Mutating a minibinder against an antibiotic biosynthesis monooxygenase

The target was an antibiotic biosynthesis monooxygenase from Oceanospirillaceae.

Target sequence: MAEKFVIFVALKPESLLDLHELAKRMRIEALKNSACHHYEYHIHDNVRVIRFDQQWESGYSISDEHQNLIDQMIAASAVYDKIDQPKP

Starting binder: LRGYKSIADLIEALIEDYIRKERPSPERARLLRRVERIVRRRYGHVNVEDYSEEALTGVAVAAAAFLAAGGEISLEDFLDFVDEMLGLR

Predicted complex (target, then binder):
């Protein structure tokens, strides 16, 4: 059974992290993972918000590198919220 | 997020929670309360029940970003994003 979800991230005002490069690397790592069915992101620079649209095999695990990139994003964020999306 | 009736109620609650917890300067608090009046006019009749959890969470996250930015995100950009999430463009 696949899990489909969205993650919204709002960047801390003081962060100098290159969110475009970090999000790109996160997608690359996700797409190397056979459990990943979908991984896209949408960056809204004017409001410093990123939306990730993801779909994974249930019970999936991610690589250490992918987790490290997630940790970097969380550290740079004021908000990191996950929304589960049931498919029609 | 479903505990609010209107989008204005949702955004106002986030602003008031920010003011209570972060205790911004009196000048910033006055600015934010002016933003509340603008939000009330714009979204007071826009019902939360009409929108997906995804749209409502996008609004809430954008409000948090706007509040955290300390003036670096314009009200105009914030409201444009909210309109986009709600399909009101």
């Amino acid at each position: 059974m696949a899990e489909k979800f969205v993650i919204f991230v709002a960047l801390k005002p003081e962060s100098l992290l290159d969110l475009h490069e970090l999000a790109k690397r996160m997608r690359i790592e996700a797409l190397k993972n056979s459990a990943c069915h979908h991984y896209e992101y949408h960056i809204h620079d004017n409001v410093r918000v990123i939306r990730f649209d993801q779909q994974w095999e249930s019970g999936y695990s991610i690589s250490d590198e992918h987790q490290n990139l997630i940790d970097q994003m969380i550290a740079a964020s004021a908000v990191y919220d996950k929304i589960d999306q049931p498919k029609p | 997020l479903r505990g609010y009736k209107s989008i204005a109620d949702l955004i106002e609650a986030l602003i008031e929670d920010y003011i209570r917890k972060e205790r911004p300067s009196p000048e910033r608090a006055r600015l934010l309360r002016r933003v509340e009046r603008i939000v009330r006019r714009r979204y007071g009749h826009v019902n939360v029940e009409d929108y997906s959890e995804e749209a409502l969470t996008g609004v809430a996250v954008a409000a948090a970003a706007f509040l955290a930015a300390g003036g670096e995100i314009s009200l105009e950009d914030f409201l444009d994003f909210v309109d986009e999430m709600l399909g009101l463009r």

No affinity experiments underlie this account; its structures and outcomes alike are computed predictions.

With Glu54→Tyr, Gly58→Trp and Glu72→Trp introduced into the binder, predicted binding weakened. Glu54, on helix 3, had formed a salt bridge with the target's Arg51 and a hydrogen bond to its Gln85. Gly58 had grazed target Phe8, and Glu72, in a loop, had paired with target Arg48. The mutant could not be placed reliably, perhaps through lost charges or added bulk, and the starting design remained the incumbent.

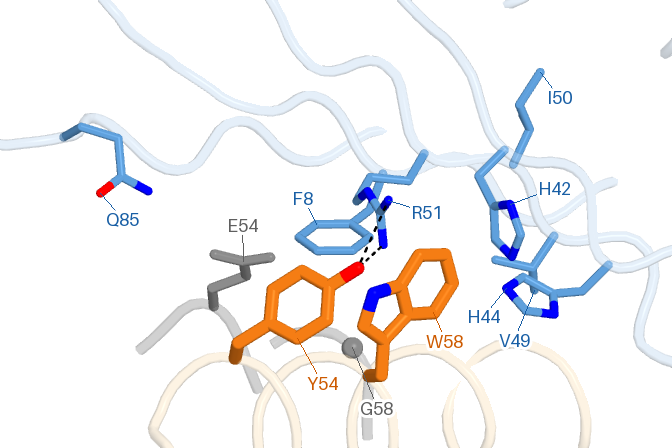
Glu54→Tyr and Gly58→Trp near target Phe8, Arg51 and Gln85, with old side chains gray, new ones orange and target residues blue. These views use one predicted model apiece and draw its polar contacts as dashes; the text counts only contacts that most of the models share.

Introducing Glu54→Met and Ala64→Leu lowered predicted binding, and both were dropped. Methionine could not reproduce the charge pairing with target Arg51, while leucine enlarged a helix 3 residue that had only brushed target Val79. No dependable pose emerged to separate their effects.

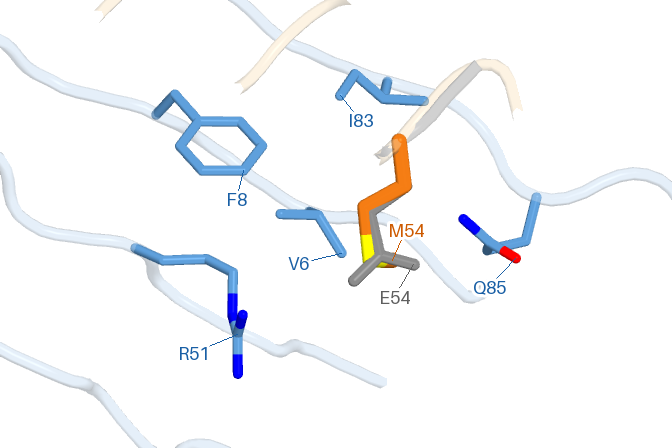
Glu54→Met with target Phe8, Arg51 and Gln85.

By the model's reckoning, the Ala64→Ile mutant was a stronger binder, and it became the incumbent. Isoleucine packed against the target's Val79, which alanine had scarcely reached, probably filling a hydrophobic gap. The leucine mutant may therefore have suffered from losing Glu54, or from leucine's different branching.

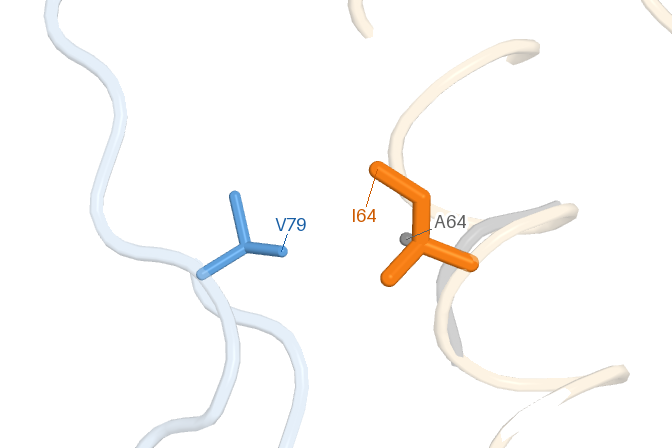
Ala64→Ile beside target Val79.

When Ala62→Val and Phe78→Leu were introduced, predicted binding stayed about the same, so neither was kept. Position 62 traded a glancing contact with target Val49 for packing on target Val47, which position 78, on helix 4, merely skimmed before and after. The binder's Asp77 gained a hydrogen bond to target Asn46, but packing against target Phe8, Ala10 and Arg48 was lost elsewhere, possibly cancelling the gains.

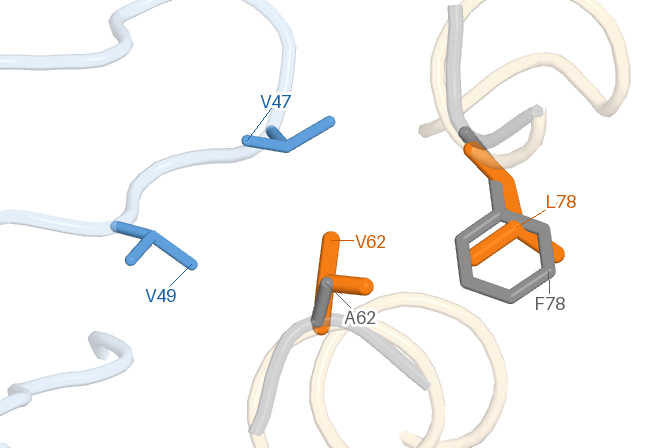
Ala62→Val and Phe78→Leu with target Val47 and Val49.

Introducing Glu53→Asp left predicted binding essentially intact, and the incumbent stayed. Glutamate had rested against the target's Ile83, whereas the shorter aspartate hardly reached it, suggesting that this contact mattered little.

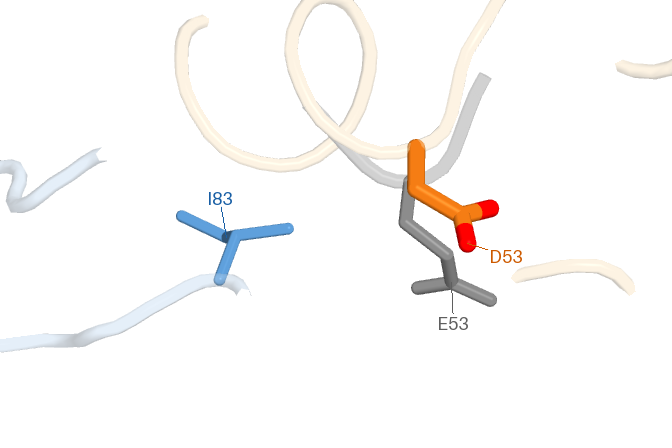
Glu53→Asp beside target Ile83.

The model rated the mutant with Gly58→Ala, Ala68→Val and Asp77→Asn a stronger binder, and all three were carried forward. Alanine's methyl group turned a faint contact with target Phe8 into real packing, although the binder's Met85 lost its own contact with that ring. Val68 still lay against target Pro13, and Asn77 against target Asn46. Alanine also suits a helix better than glycine does, but the gain could not be assigned to any one mutation.

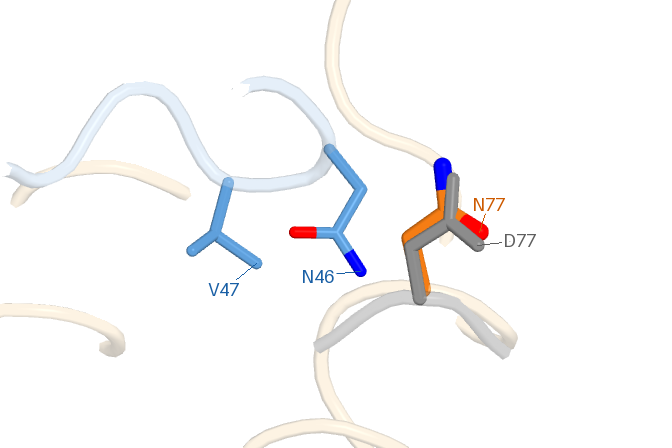
Asp77→Asn with target Asn46 and Val47.

With Val61→Ile, Val68→Ala and Ala69→Ile, predicted binding weakened sharply, leaving no trustworthy pose and no change of incumbent. Val61 had nestled among the target's Phe8, Ala10, Val49 and Val79, where even one more carbon may have been too much. The other mutations shifted bulk around target Pro13 and could also have contributed.

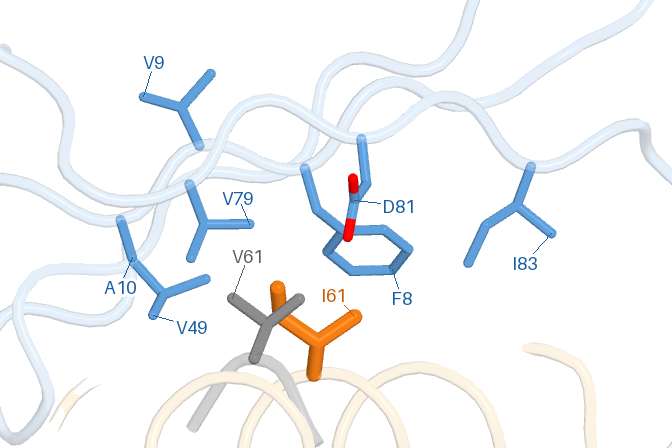
Val61→Ile among target Phe8, Ala10, Val49 and Val79.

Introducing Glu54→Pro, Val68→Thr and Ile73→Leu greatly lowered predicted binding, and the set was discarded. Proline removed the partner of target Arg51 and may have distorted helix 3. Threonine put a hydroxyl where valine had met target Pro13, and leucine reshaped a loop residue that had leaned on target Val47 and Arg48. The model found no convincing placement.

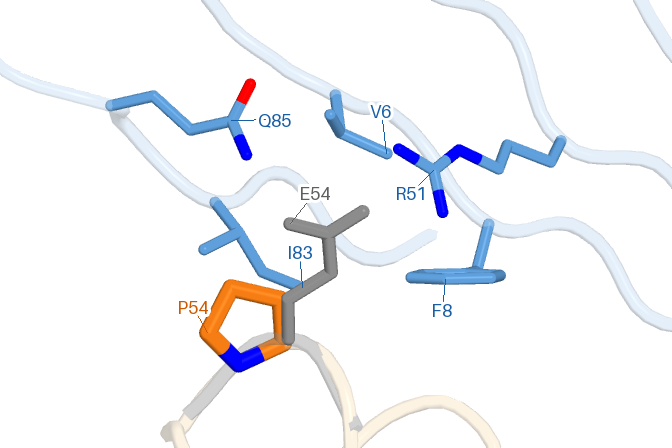
Glu54→Pro, overlaid on the earlier pose, with target Phe8, Arg51 and Gln85.

By the model's reckoning, the Glu53→Leu and Phe78→Gln mutant was a far weaker binder, with no settled pose, and it was set aside. The old contacts, with target Ile83 and marginally Val47, did little to explain this. One possibility was that a hydrophobic residue at 78 supported the binder's own fold.

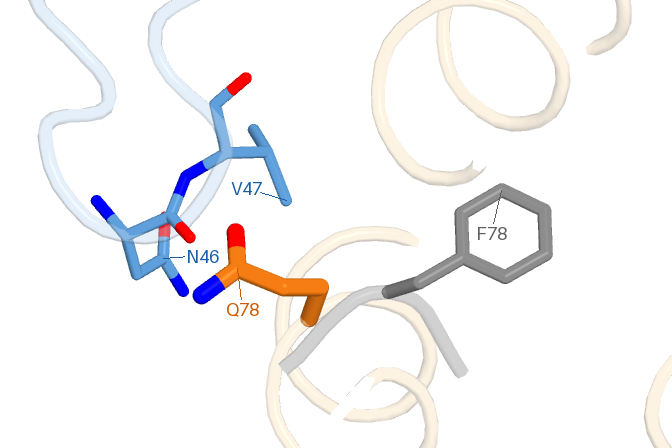
Phe78→Gln, overlaid on the earlier pose, with target Asn46 and Val47.

When Ile73→Phe, Asn77→Thr and Phe81→Leu went in, predicted binding fell steeply, and the incumbent held. The original residues had together covered the target's His44, Asn46, Val47 and Arg48, in and around one loop. Reshaping all three may have spoiled that fit, though the pose was too uncertain to show how.

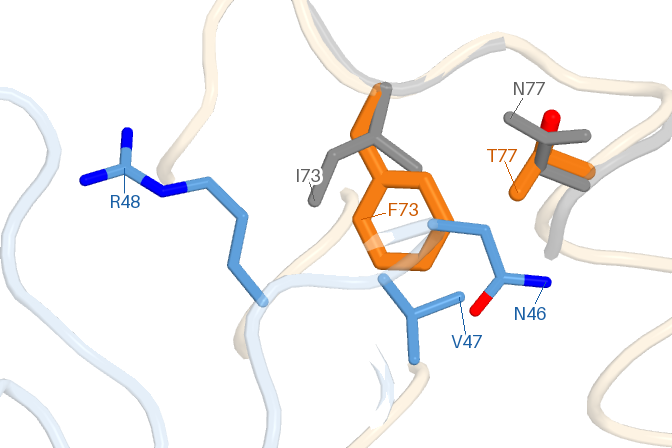
Ile73→Phe and Asn77→Thr, overlaid on the earlier pose, with target Asn46, Val47 and Arg48.

Introducing Val35→Ala left predicted binding about where it was, and the mutation was not retained. Neither side chain at this helix 2 position made lasting contact with the target.

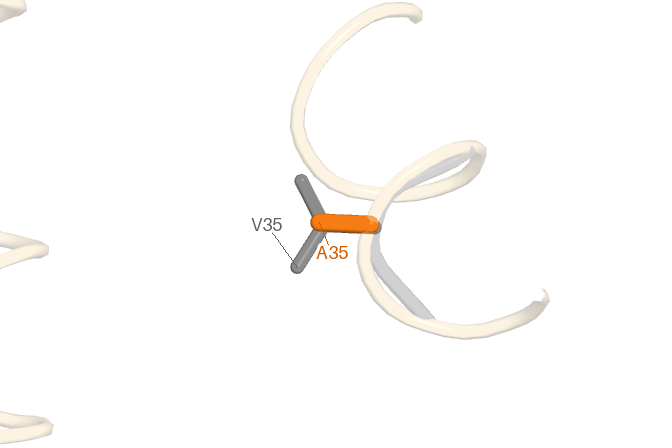
Val35→Ala, with no target residue near enough to draw.

The model judged the Ala60→Lys and Phe78→Leu mutant a much stronger binder, making it the incumbent. Ala60 had made no persistent contact, but the long, positive lysine formed a salt bridge with the target's Asp81. Leu78, like phenylalanine, only skimmed target Val47. Elsewhere, the binder's Thr57 gained packing on Asp81, and its Asn77 hydrogen-bonded to the backbone of target Asn46. The salt bridge seemed the likelier cause, since Leu78 had appeared in a neutral mutant, but neither mutation was tested alone.

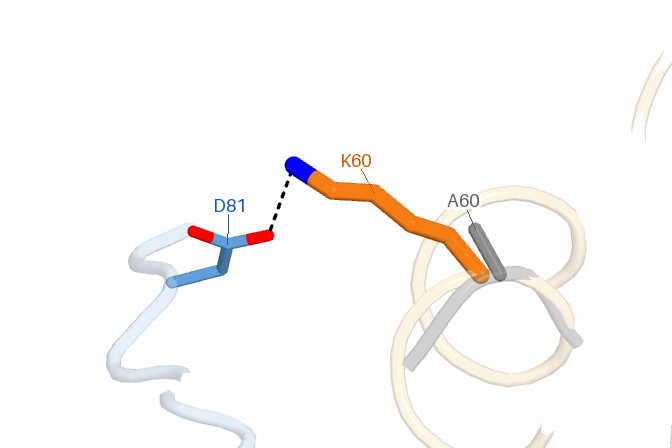
Ala60→Lys beside target Asp81.

With Glu54→Lys, Val68→Asp and Phe81→His introduced, predicted binding weakened severely, and none was adopted. Lysine would have faced a like charge in target Arg51, aspartate put a charge where valine had packed on target Pro13 and Ala78, and histidine offered a more polar ring to target His44 and Val47. Any of these might explain why no reliable pose remained.

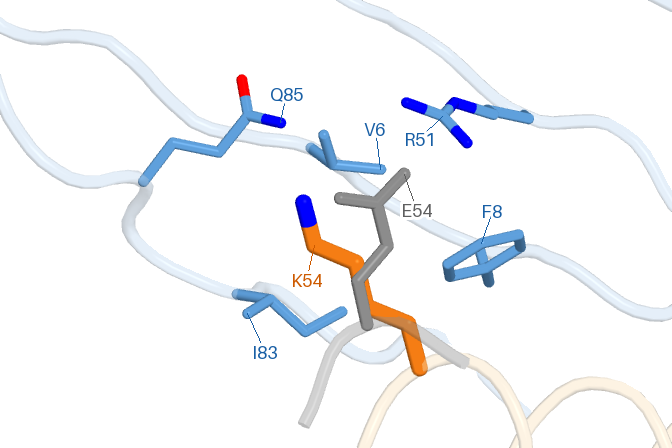
Glu54→Lys, overlaid on the earlier pose, with target Phe8, Arg51 and Gln85.

Introducing Glu54→Ala, Ile73→Tyr and Phe81→Thr cut predicted binding heavily, so the incumbent stood. Alanine could not make polar bonds to target Arg51 or Gln85, tyrosine added bulk beside target Val47 and Arg48, and threonine removed the ring that had covered target His44. With the placement uncertain, no single cause stood out.

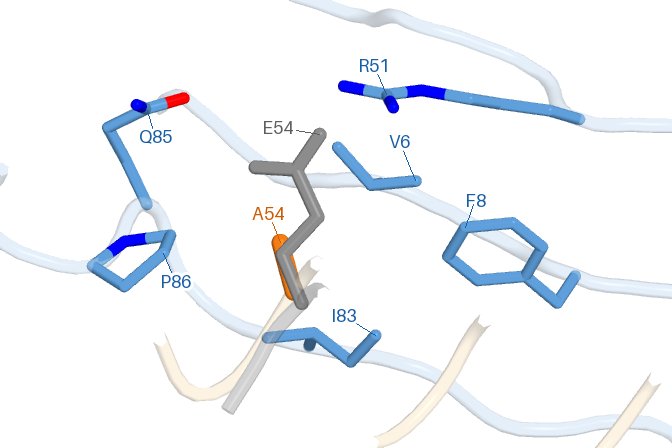
Glu54→Ala with target Phe8, Arg51 and Gln85.

By the model's reckoning, the Ala58→Asn mutant was a far weaker binder, and alanine stayed. This change alone cost the complex its well-defined pose. Alanine had sat against the target's Phe8, in a space that probably had little room for a larger, polar amide, a reading that also fitted the earlier tryptophan mutant.

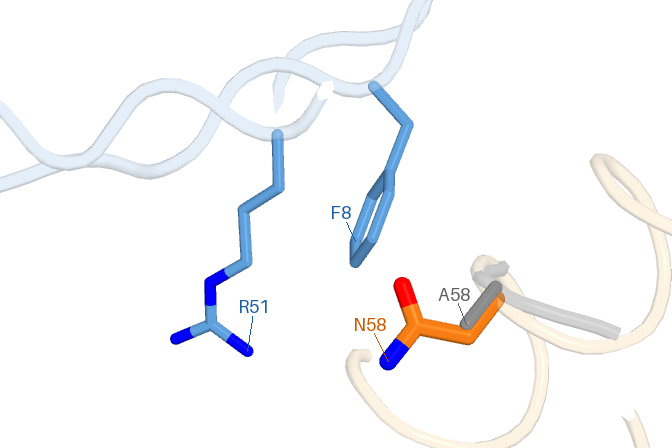
Ala58→Asn, overlaid on the earlier pose, with target Phe8 and Arg51.

When Glu54→Tyr and Thr57→Arg were introduced, predicted binding dropped a long way, and both were rejected. Tyrosine packed on the target's Val6, Phe8 and Arg51 and hydrogen-bonded to Arg51, but gave up the salt bridge and the bond to Gln85. Arg57 kept threonine's contact with target Ile83, lost the one with Phe8 and paired with target Asp81, while the binder's Lys60 lost that same partner. The binder's Glu53 and Val61 also came away from target Ile83 and Ala10, respectively. The new salt bridge apparently just displaced an existing one, at a cost in packing.

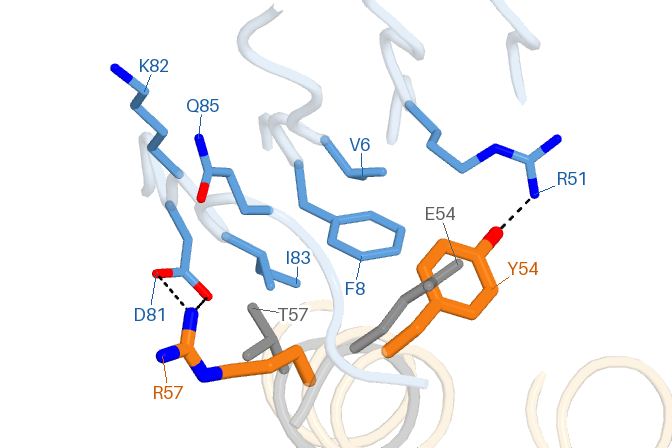
Glu54→Tyr and Thr57→Arg with target Val6, Phe8, Arg51, Asp81 and Ile83.

Introducing Lys60→Arg, Ile73→Glu and Leu78→Arg lowered predicted binding drastically, and the incumbent was kept. Arginine preserved the positive charge that had paired with target Asp81, but the other mutations put charges in place of hydrophobic residues near target Val47. These were the more natural suspects, although no firm pose was available to check.

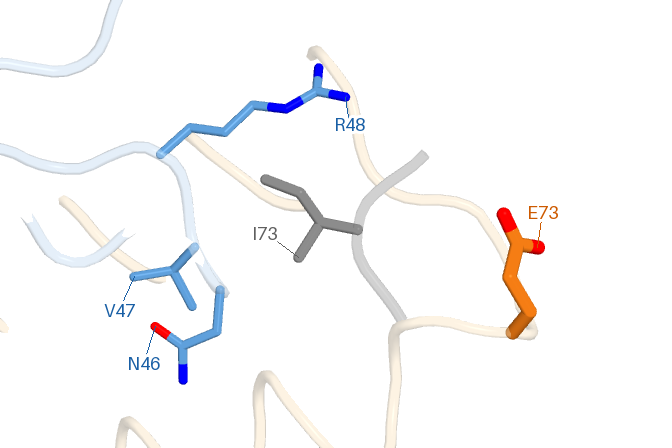
Ile73→Glu, overlaid on the earlier pose, with target Asn46, Val47 and Arg48.

The best design overall carried Gly58→Ala, Ala60→Lys, Ala64→Ile, Ala68→Val, Asp77→Asn and Phe78→Leu. It had a confidently modelled interface and was predicted to bind far better than the starting design.

Final binder: LRGYKSIADLIEALIEDYIRKERPSPERARLLRRVERIVRRRYGHVNVEDYSEEALTAVKVAAIAFLVAGGEISLENLLDFVDEMLGLR

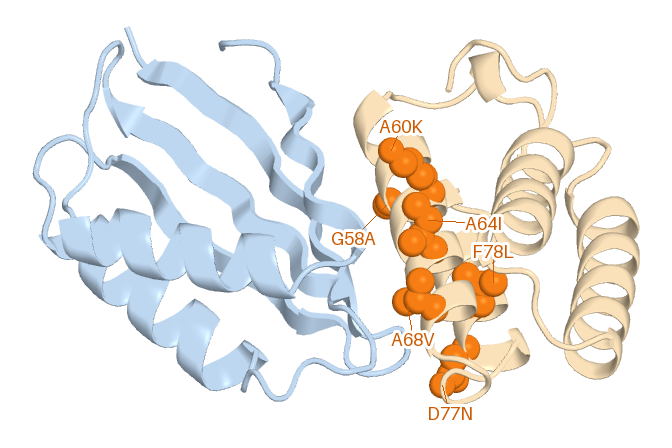
The final complex, with the target pale blue, the binder pale orange and side chains that differ from the start as orange spheres.

The predictions favored a closely fitted, mostly hydrophobic face of helix 3 against the target's strands: small Ala58 and Thr57 on Phe8, Val61 among Phe8, Ala10, Val49 and Val79, and Ile64 on Val79, with Val68 reaching Pro13 and Ala78. Around this face they favored complementary charges, with the binder's Glu54, Lys60 and Glu72 meeting the target's Arg51, Asp81 and Arg48. The binder's hydrophobic Ile73 and aromatic Phe81 covered the region around target Val47, while its Asn77 bonded to the backbone of target Asn46.

The predictions argued most directly against a larger, polar residue at binder position 58. Every mutant that replaced Glu54, Ile73 or Phe81 also fared worse, as did those with polar or charged residues at 68 or 78, or with Arg57 competing for target Asp81. Those mutations always came with others, so they were grounds for caution rather than individual verdicts.